# Nanobody design against an Rpn family nuclease

The target is an Rpn family recombination-promoting nuclease/putative transposase from Phaeodactylibacter sp., possibly a single domain of it.

Target: MNINANKPHDEFFKAALGRKALAIAYLRAFLPKEIVHKLKLAELKLSNSSFITAKLKKVFSDIVYTCPYGDAEKEILLTFLLEHKSNPEKYPHLQLLRYQLEIWESHIQQNEPIKPVMPIVFYHGKKKWNQKPFEEYFALPDEGLRKYIPGFEYHLTDLSTL

Starting nanobody: QVKLEESGGGLVQAGRSLRLSCAASEHLSNIAKMGWFRQAPGKERESVAVIIWLFGYKSYADSVKGRFTISRDNAKKTLYLQMNSLKPEDTAVYYCAAALIRNQNVVSWGQGTQVTVSS

Folding the sequences together gives this model.
């Protein structure tokens, strides 16, 4: 079996998350309540844009939504990232940061404000994906260096076995 | 944490069917993932079938595809495993497992129910 052995599952979740009602239901159930209540979910909008570069196509496909957030109703991006691999990504923060940089660079190139991006990863491989904070990937010699590690989190839906 | 109680196991001849039940102490809408696992003597526990609440997504082990069906009844707070065309190699202790939406890293397990399939 090639890298596309999980393709029927990818197509199922891509079709499901491309439906606004199901995307809203996911966001209400899985995101922190303090964030969800600030999302103007009635105005959630599916984008035709994809920010997956040629190098990332073998790792992810994306489904991009925009949504007004907070009292100022400033637009943010909610990106569903469907991971193709049978095994967890070893350095997920690096791939997600690369993806977000593509989005932000696109905003800059089009003379648009840089918008916040919430990456939400869907994983359906065979091994459980154990999330850990980005800072735990570093062997810090001193706590004074911690301030140079970017604060970065992502949301994971692990569809593997329990 | 959620309490899970399995039932419906027993001794059955090959080719016959059984239906396992798993009663949950929580409303199933609060459970992100539920599933059935099994452990045969001398073997490691393996996944049999999993259901993801929000998407209605169902996944099965290759060895049971087409023979086993996972389902649920929200009103009864019960997960089912319909096991058709049973084979001696399906002999195992079957466990129900669940993870709540608000704490998906913590898995609750039932006590297990024995299924024995004779030739």
């Amino acid at each position: 079996m090639n890298i596309n052995a999980n393709k029927p599952h990818d197509e199922f979740f891509k079709a499901a998350l491309g439906r606004k009602a199901l995307a809203i239901a996911y966001l209400r159930a899985f995101l922190p309540k303090e964030i969800v209540h600030k999302l103007k979910l009635a105005e959630l909008k599916l984008s035709n844009s994809s920010f997956i570069t040629a190098k990332l196509k073998k790792v992810f496909s994306d489904i991009v939504y925009t949504c007004p957030y907070g009292d100022a109703e400033k637009e943010i991006l909610l990106t569903f990232l469907l991971e193709h691999k049978s095994n967890p990504e070893k350095y997920p923060h690096l791939q997600l940061l690369r993806y977000q940089l593509e989005i932000w660079e696109s905003h800059i190139q089009q003379n648009e404000p840089i918008k916040p991006v919430m990456p939400i990863v869907f994983y359906h491989g065979k091994k459980k994906w154990n999330q850990k904070p980005f800072e735990e990937y570093f062997a810090l010699p001193d706590e004074g260096l911690r301030k140079y590690i970017p604060g970065f989190e992502y949301h994971l839906t692990d569809l593997s076995t329990l | 944490q959620v309490k899970l109680e399995e039932s419906g196991g027993g001794l059955v001849q090959a080719g016959r069917s059984l239906r396992l039940s798993c009663a949950a102490s929580e409303h199933l809408s609060n459970i992100a993932k539920m599933g059935w696992f099994r452990q045969a003597p001398g073997k490691e526990r393996e996944s049999v079938a999993v259901i993801i609440w929000l998407f209605g997504y169902k996944s099965y082990a290759d060895s049971v595809k087409g023979r086993f069906t996972i389902s649920r009844d929200n009103a009864k707070k019960t997960l089912y495993l319909q096991m058709n065309s049973l084979k001696p190699e399906d002999t195992a202790v079957y466990y129900c497992a669940a993870a709540l939406i608000r704490n998906q890293n913590v898995v609750s397990w039932g006590q297990g129910t024995q299924v024995t399939v004779s030739s």

The site combines a largely hydrophobic helical surface, including the target's Phe12, Phe13, Tyr26 and Phe30, with the end of the chain, Thr157 to Leu162. All structures and binding outcomes here are computed, not measured. Numbering is sequential along each chain, with no antibody scheme. Replacements are always in the nanobody, and each mutant is made from and compared with the best design so far.

## Y57F/Q104L

Tyr57 in CDR2 hydrogen-bonds to the target's His9 and rests against it, Phe12 and Phe13; Gln104 in CDR3 touches the target's Phe30. The predicted effect is strongly positive, and both replacements are kept.

The pose shifts. Phe57 retains the ring contacts without the hydrogen bond, while Leu104 meets the target's Thr157 and Leu159 and bonds through its backbone to Thr161. A closer fit to the chain end may explain the gain, though neither replacement is isolated.

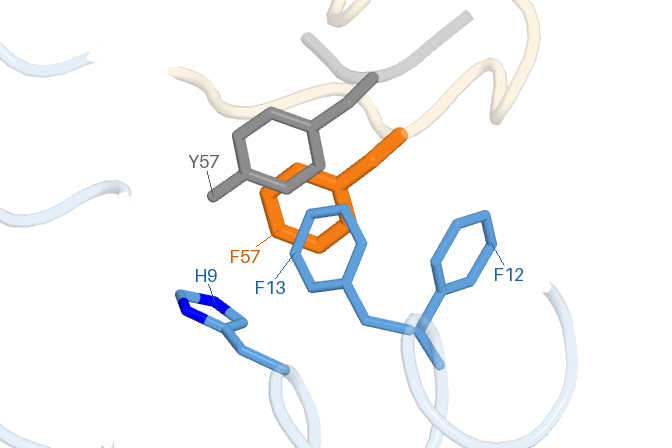
Y57F beside His9, Phe12 and Phe13, with the old side chain gray, the new one orange and target residues blue. Here and below, any dashes link polar atoms that lie close in one sampled model; the text counts only contacts that most of the models share.

## G56H/V107I

Gly56 in CDR2 grazes the target's Phe12, and Val107 in CDR3 lies against its Thr161 and Leu162. This mutant underperforms in silico and is dropped.

The larger side chains find no new partners. The nanobody's Trp53 loses the target's Ala25, Tyr26 and Ala29 while its Leu54 gains Tyr26, but the cause of the decline is unclear.

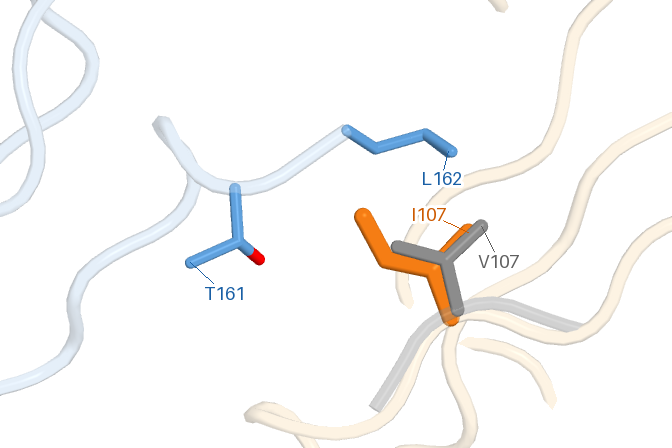
V107I with the target's Thr161 and Leu162.

## A99I

Ala99 in CDR3 only just reaches the target's Leu162. Predicted binding is improved, and Ile99 is carried forward.

Isoleucine contacts both Leu159 and Leu162, probably filling a hydrophobic gap that alanine leaves open. The nanobody's Trp53 again loses its helical contacts, so that loss need not be harmful; Leu54 picks up the target's Ala25 and Tyr26.

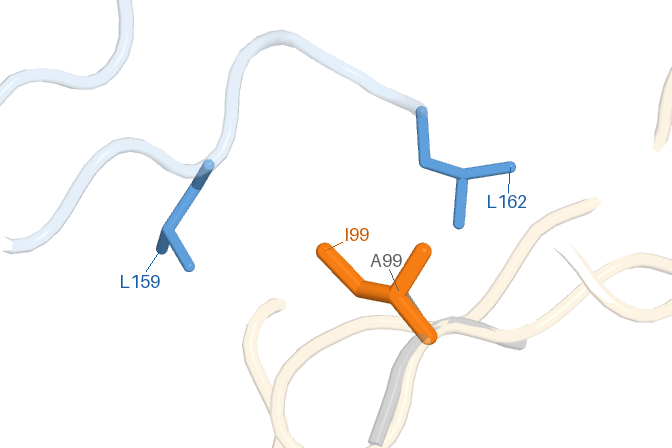
A99I with the target's Leu159 and Leu162.

## W53L/F57Y

Trp53 in CDR2 now has no lasting target contact, and Phe57 sits against the target's His9, Phe12 and Phe13. The pair is predicted to be advantageous and joins the best design so far.

Tyr57 restores the hydrogen bond to His9, a plausible source of the gain. Leu53 makes no lasting contact either, but could contribute indirectly.

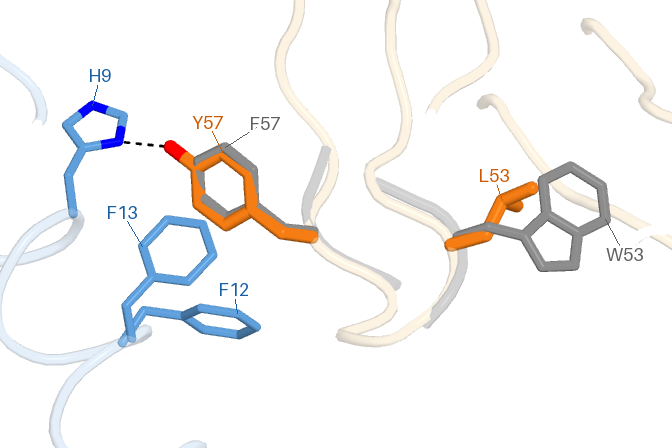
F57Y and W53L, shown with the target's His9, Phe12 and Phe13.

## K33V/Y57Q

Lys33 in CDR1 hydrogen-bonds to the target backbone at Leu159 and Leu162, and Tyr57 holds His9, Phe12 and Phe13. The mutant is computed to be highly unfavorable and is discarded.

No reliable binding arrangement emerges. Valine cannot make lysine's bonds and glutamine lacks an aromatic ring; either loss could be responsible.

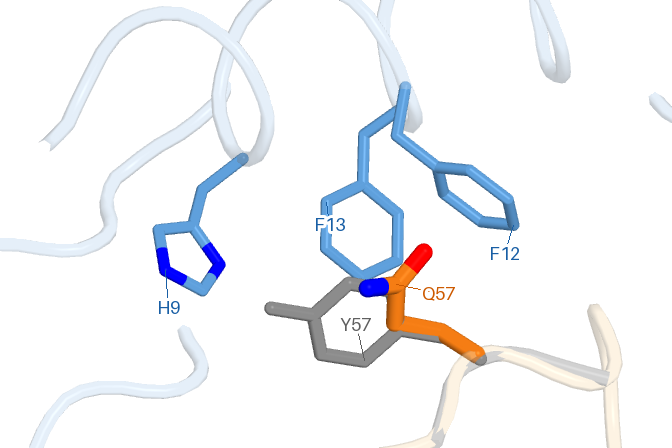
Y57Q laid onto the earlier pose, near the target's His9, Phe12 and Phe13.

## K33Y/F55V

Lys33 grips the target's chain end, while Phe55 in CDR2 nestles among its Phe12, Phe13, Ala16, Leu17, Tyr26 and Phe122. Predicted binding is sharply reduced, so neither replacement stays.

The nanobody's placement becomes uncertain. Valine is probably too small for this pocket, and tyrosine lacks lysine's charged amine.

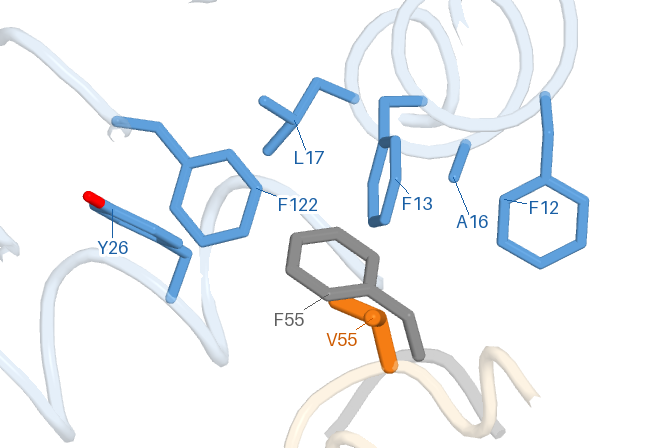
F55V laid onto the earlier pose, among the target's Phe12, Phe13, Ala16, Leu17, Tyr26 and Phe122.

## K33D

This replacement reverses the charge of Lys33, which bonds to the backbone of the target's Leu159 and Leu162. It is predicted to be severely damaging and is rejected.

The pose changes, with Asp33 hydrogen-bonding to the target's Tyr26 instead. Backbone oxygens likely call for a long, positive hydrogen-bond donor here, which would fit the valine and tyrosine results too.

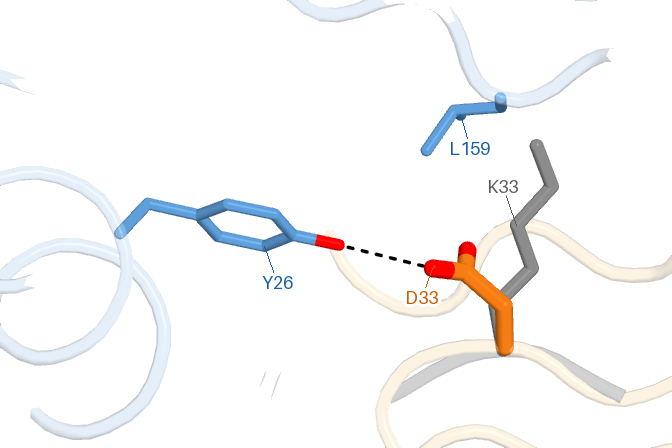
K33D with the target's Tyr26 and Leu159, the old binder laid onto the new pose.

## N105G/V107N

In CDR3, Asn105 hydrogen-bonds to the target's Lys128, and Val107 touches its Thr161 and Leu162. Predicted binding is essentially unchanged, and the best design so far stands.

Gly105 gives up its bond, while Asn107 bonds to Thr161's side chain and backbone. The nanobody's Trp109 gains Leu162 and its Ile99 loses Leu159. These changes may cancel out.

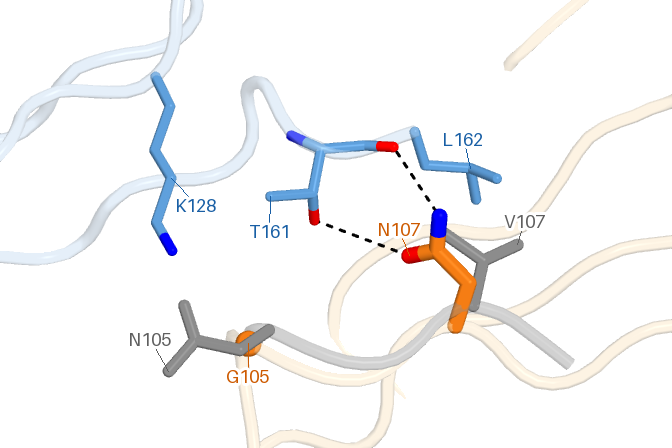
V107N and N105G with the target's Lys128, Thr161 and Leu162.

## Y57F/A97L

Tyr57 bonds to the target's His9, and Ala97 in CDR3 brushes its Leu162. The predicted effect is negative, and both residues stay as they were.

Phe57 keeps the ring contacts but not the bond, and Leu97 makes no stable contact. The nanobody's Lys33 also loses Leu162, and Ile99 loses Leu159. The missing hydroxyl, crowding by leucine, or both may be at fault.

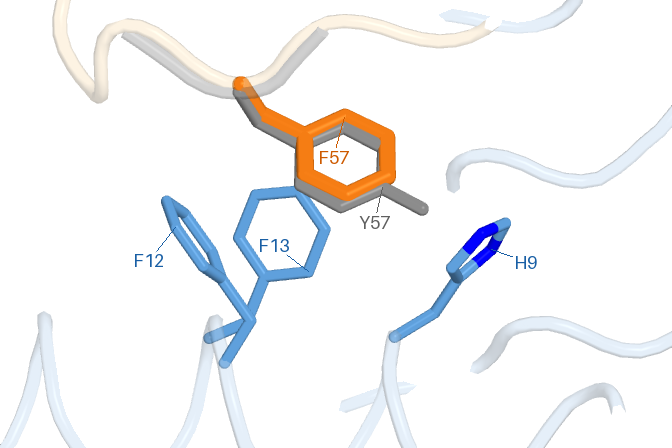
Y57F with the target's His9, Phe12 and Phe13.

## F55V/I101D

Phe55 occupies the target's aromatic pocket, and Ile101 in CDR3 leans on its Ala29 and Phe30. The mutant underperforms badly in silico and is set aside.

Its position on the target cannot be modelled with confidence. Shrinking Phe55 and putting a charge against a nonpolar patch are both plausible causes.

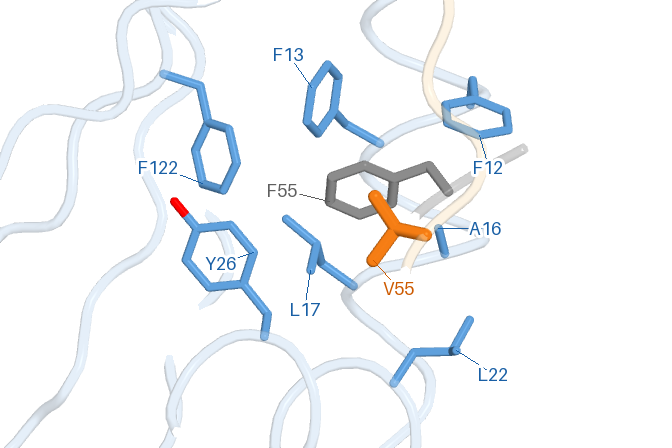
F55V with the target's Phe12, Phe13, Ala16, Leu17, Leu22, Tyr26 and Phe122.

## Y57H/L104R

Tyr57 engages the target's His9, Phe12 and Phe13; Leu104 touches Thr157 and Leu159, with a backbone bond to Thr161. The pair is predicted to be tolerated, without a clear gain, and is not adopted.

His57 preserves tyrosine's ring contacts and hydrogen bond. Arg104 keeps Thr157 and the Thr161 bond, trades Leu159 for Phe30, and bonds to the target's Leu156 backbone. The nanobody's Asn105 loses Lys128. Preserving the main interactions probably explains the tie.

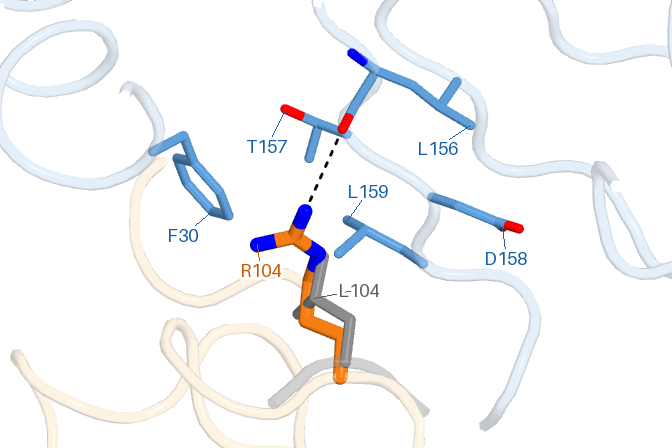
L104R with the target's Phe30 and Leu156 through Leu159.

## F55Y/G56I

Phe55 reaches into the target as far as Leu17 and Phe122, while Gly56 skims Phe12. The predicted effect is strongly negative, and the mutant is abandoned.

Tyr55 touches only His9, Phe12 and Phe13, the nanobody's Leu54 takes over Phe122, and Ile56 gains nothing. The pocket may exclude a hydroxyl, or replacing flexible glycine may distort the loop.

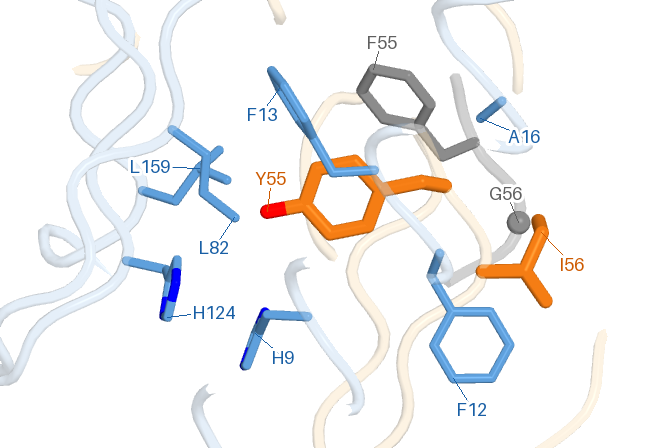
F55Y and G56I with the target's His9, Phe12, Phe13, Ala16 and nearby residues.

## I52Y/F55Q

Ile52 in CDR2 bridges the target's Phe13 and Leu159, next to the pocket holding Phe55. Predicted binding is greatly reduced, so the pair goes no further.

The complex has no dependable modelled arrangement. Polar glutamine likely suits the pocket poorly, and tyrosine may be too bulky at 52.

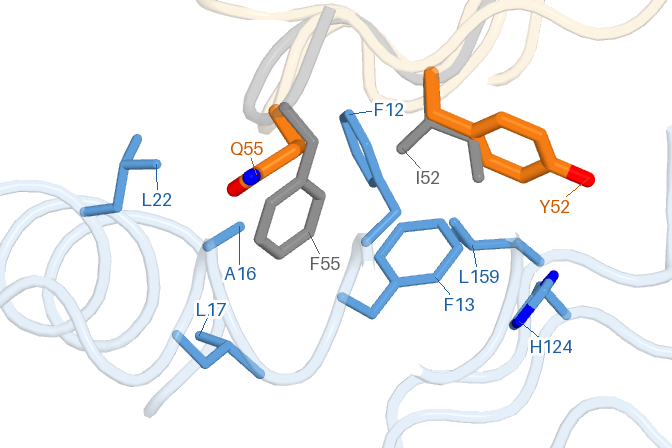
F55Q and I52Y laid onto the earlier pose, near the target's Phe12, Phe13, Leu17 and Leu159.

## Y57I/I99F

Tyr57 bonds to the target's His9 beside Phe12 and Phe13, and Ile99 contacts Leu159, Thr161 and Leu162. These replacements are computed to be very unfavorable and are not retained.

Placement is again uncertain. Isoleucine offers neither ring nor side-chain hydrogen bond at 57, and phenylalanine may overfill the space at 99.

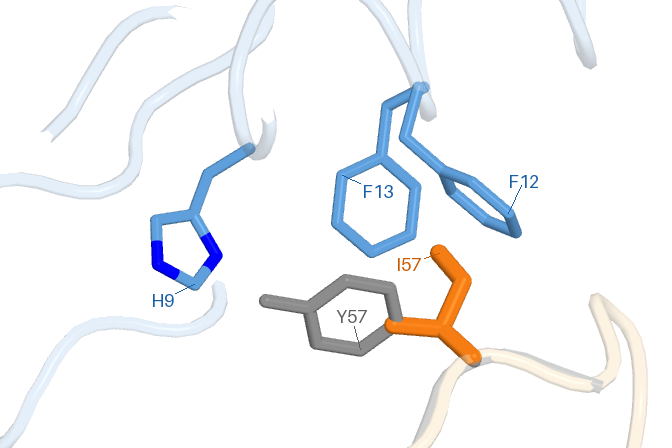
Y57I laid onto the earlier pose, beside the target's His9, Phe12 and Phe13.

## I99K/V107A

Ile99 and Val107 both cover the target's Thr161 and Leu162, with Ile99 also reaching Leu159. The mutant is predicted to be damaging and is dropped.

Lys99 hydrogen-bonds to Thr161 but loses Leu159, and Ala107 touches only Leu162. The nanobody's Lys33 and Leu104 lose their bonds to Leu162 and Thr161, respectively. The new polar contacts apparently do not compensate.

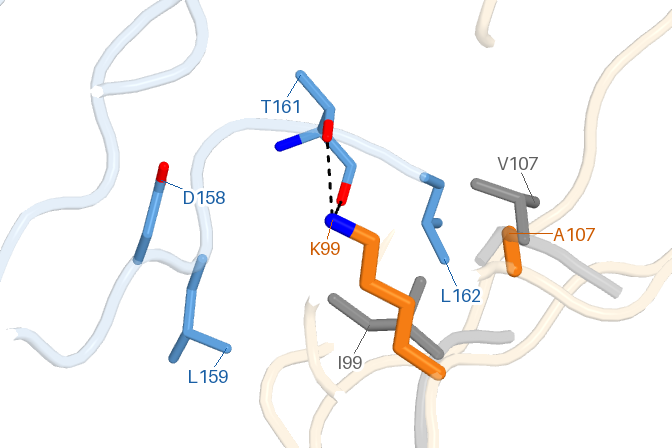
I99K and V107A with the target's Asp158, Leu159, Thr161 and Leu162.

## The final design and what the target wants

The best design carries W53L/A99I/Q104L, with Tyr57 restored. It far outperforms the start in silico, and its interface is predicted with confidence.

Final nanobody: QVKLEESGGGLVQAGRSLRLSCAASEHLSNIAKMGWFRQAPGKERESVAVIILLFGYKSYADSVKGRFTISRDNAKKTLYLQMNSLKPEDTAVYYCAAILIRNLNVVSWGQGTQVTVSS

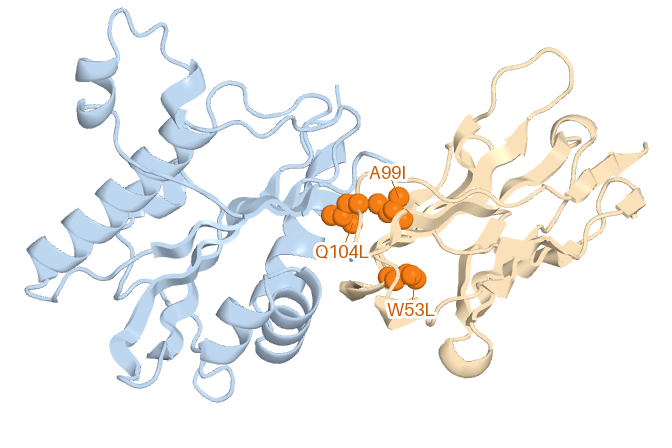
The final complex, target pale blue and nanobody pale orange, with side chains that differ from the start as orange spheres.

On the helical surface, the predictions favor the nanobody's Phe55 in the hydrophobic pocket and, at 57, a ring that can hydrogen-bond to the target's His9: tyrosine, or possibly histidine. The nanobody's Ile52, Leu54 and Ile101 supply surrounding nonpolar contacts.

At the target's chain end, they favor Lys33 for bonding to the backbone and a medium-sized aliphatic residue, isoleucine, at 99. Positions 104, 105 and 107 appear more flexible, accommodating polar or small residues in some combinations.

The clearest change to avoid is a negative charge at 33. Other replacements of Lys33, any tested replacement of Phe55, loss of the ring at 57, phenylalanine or lysine at 99, and added bulk at 56 or 97 also look unfavorable, although that evidence comes from paired replacements.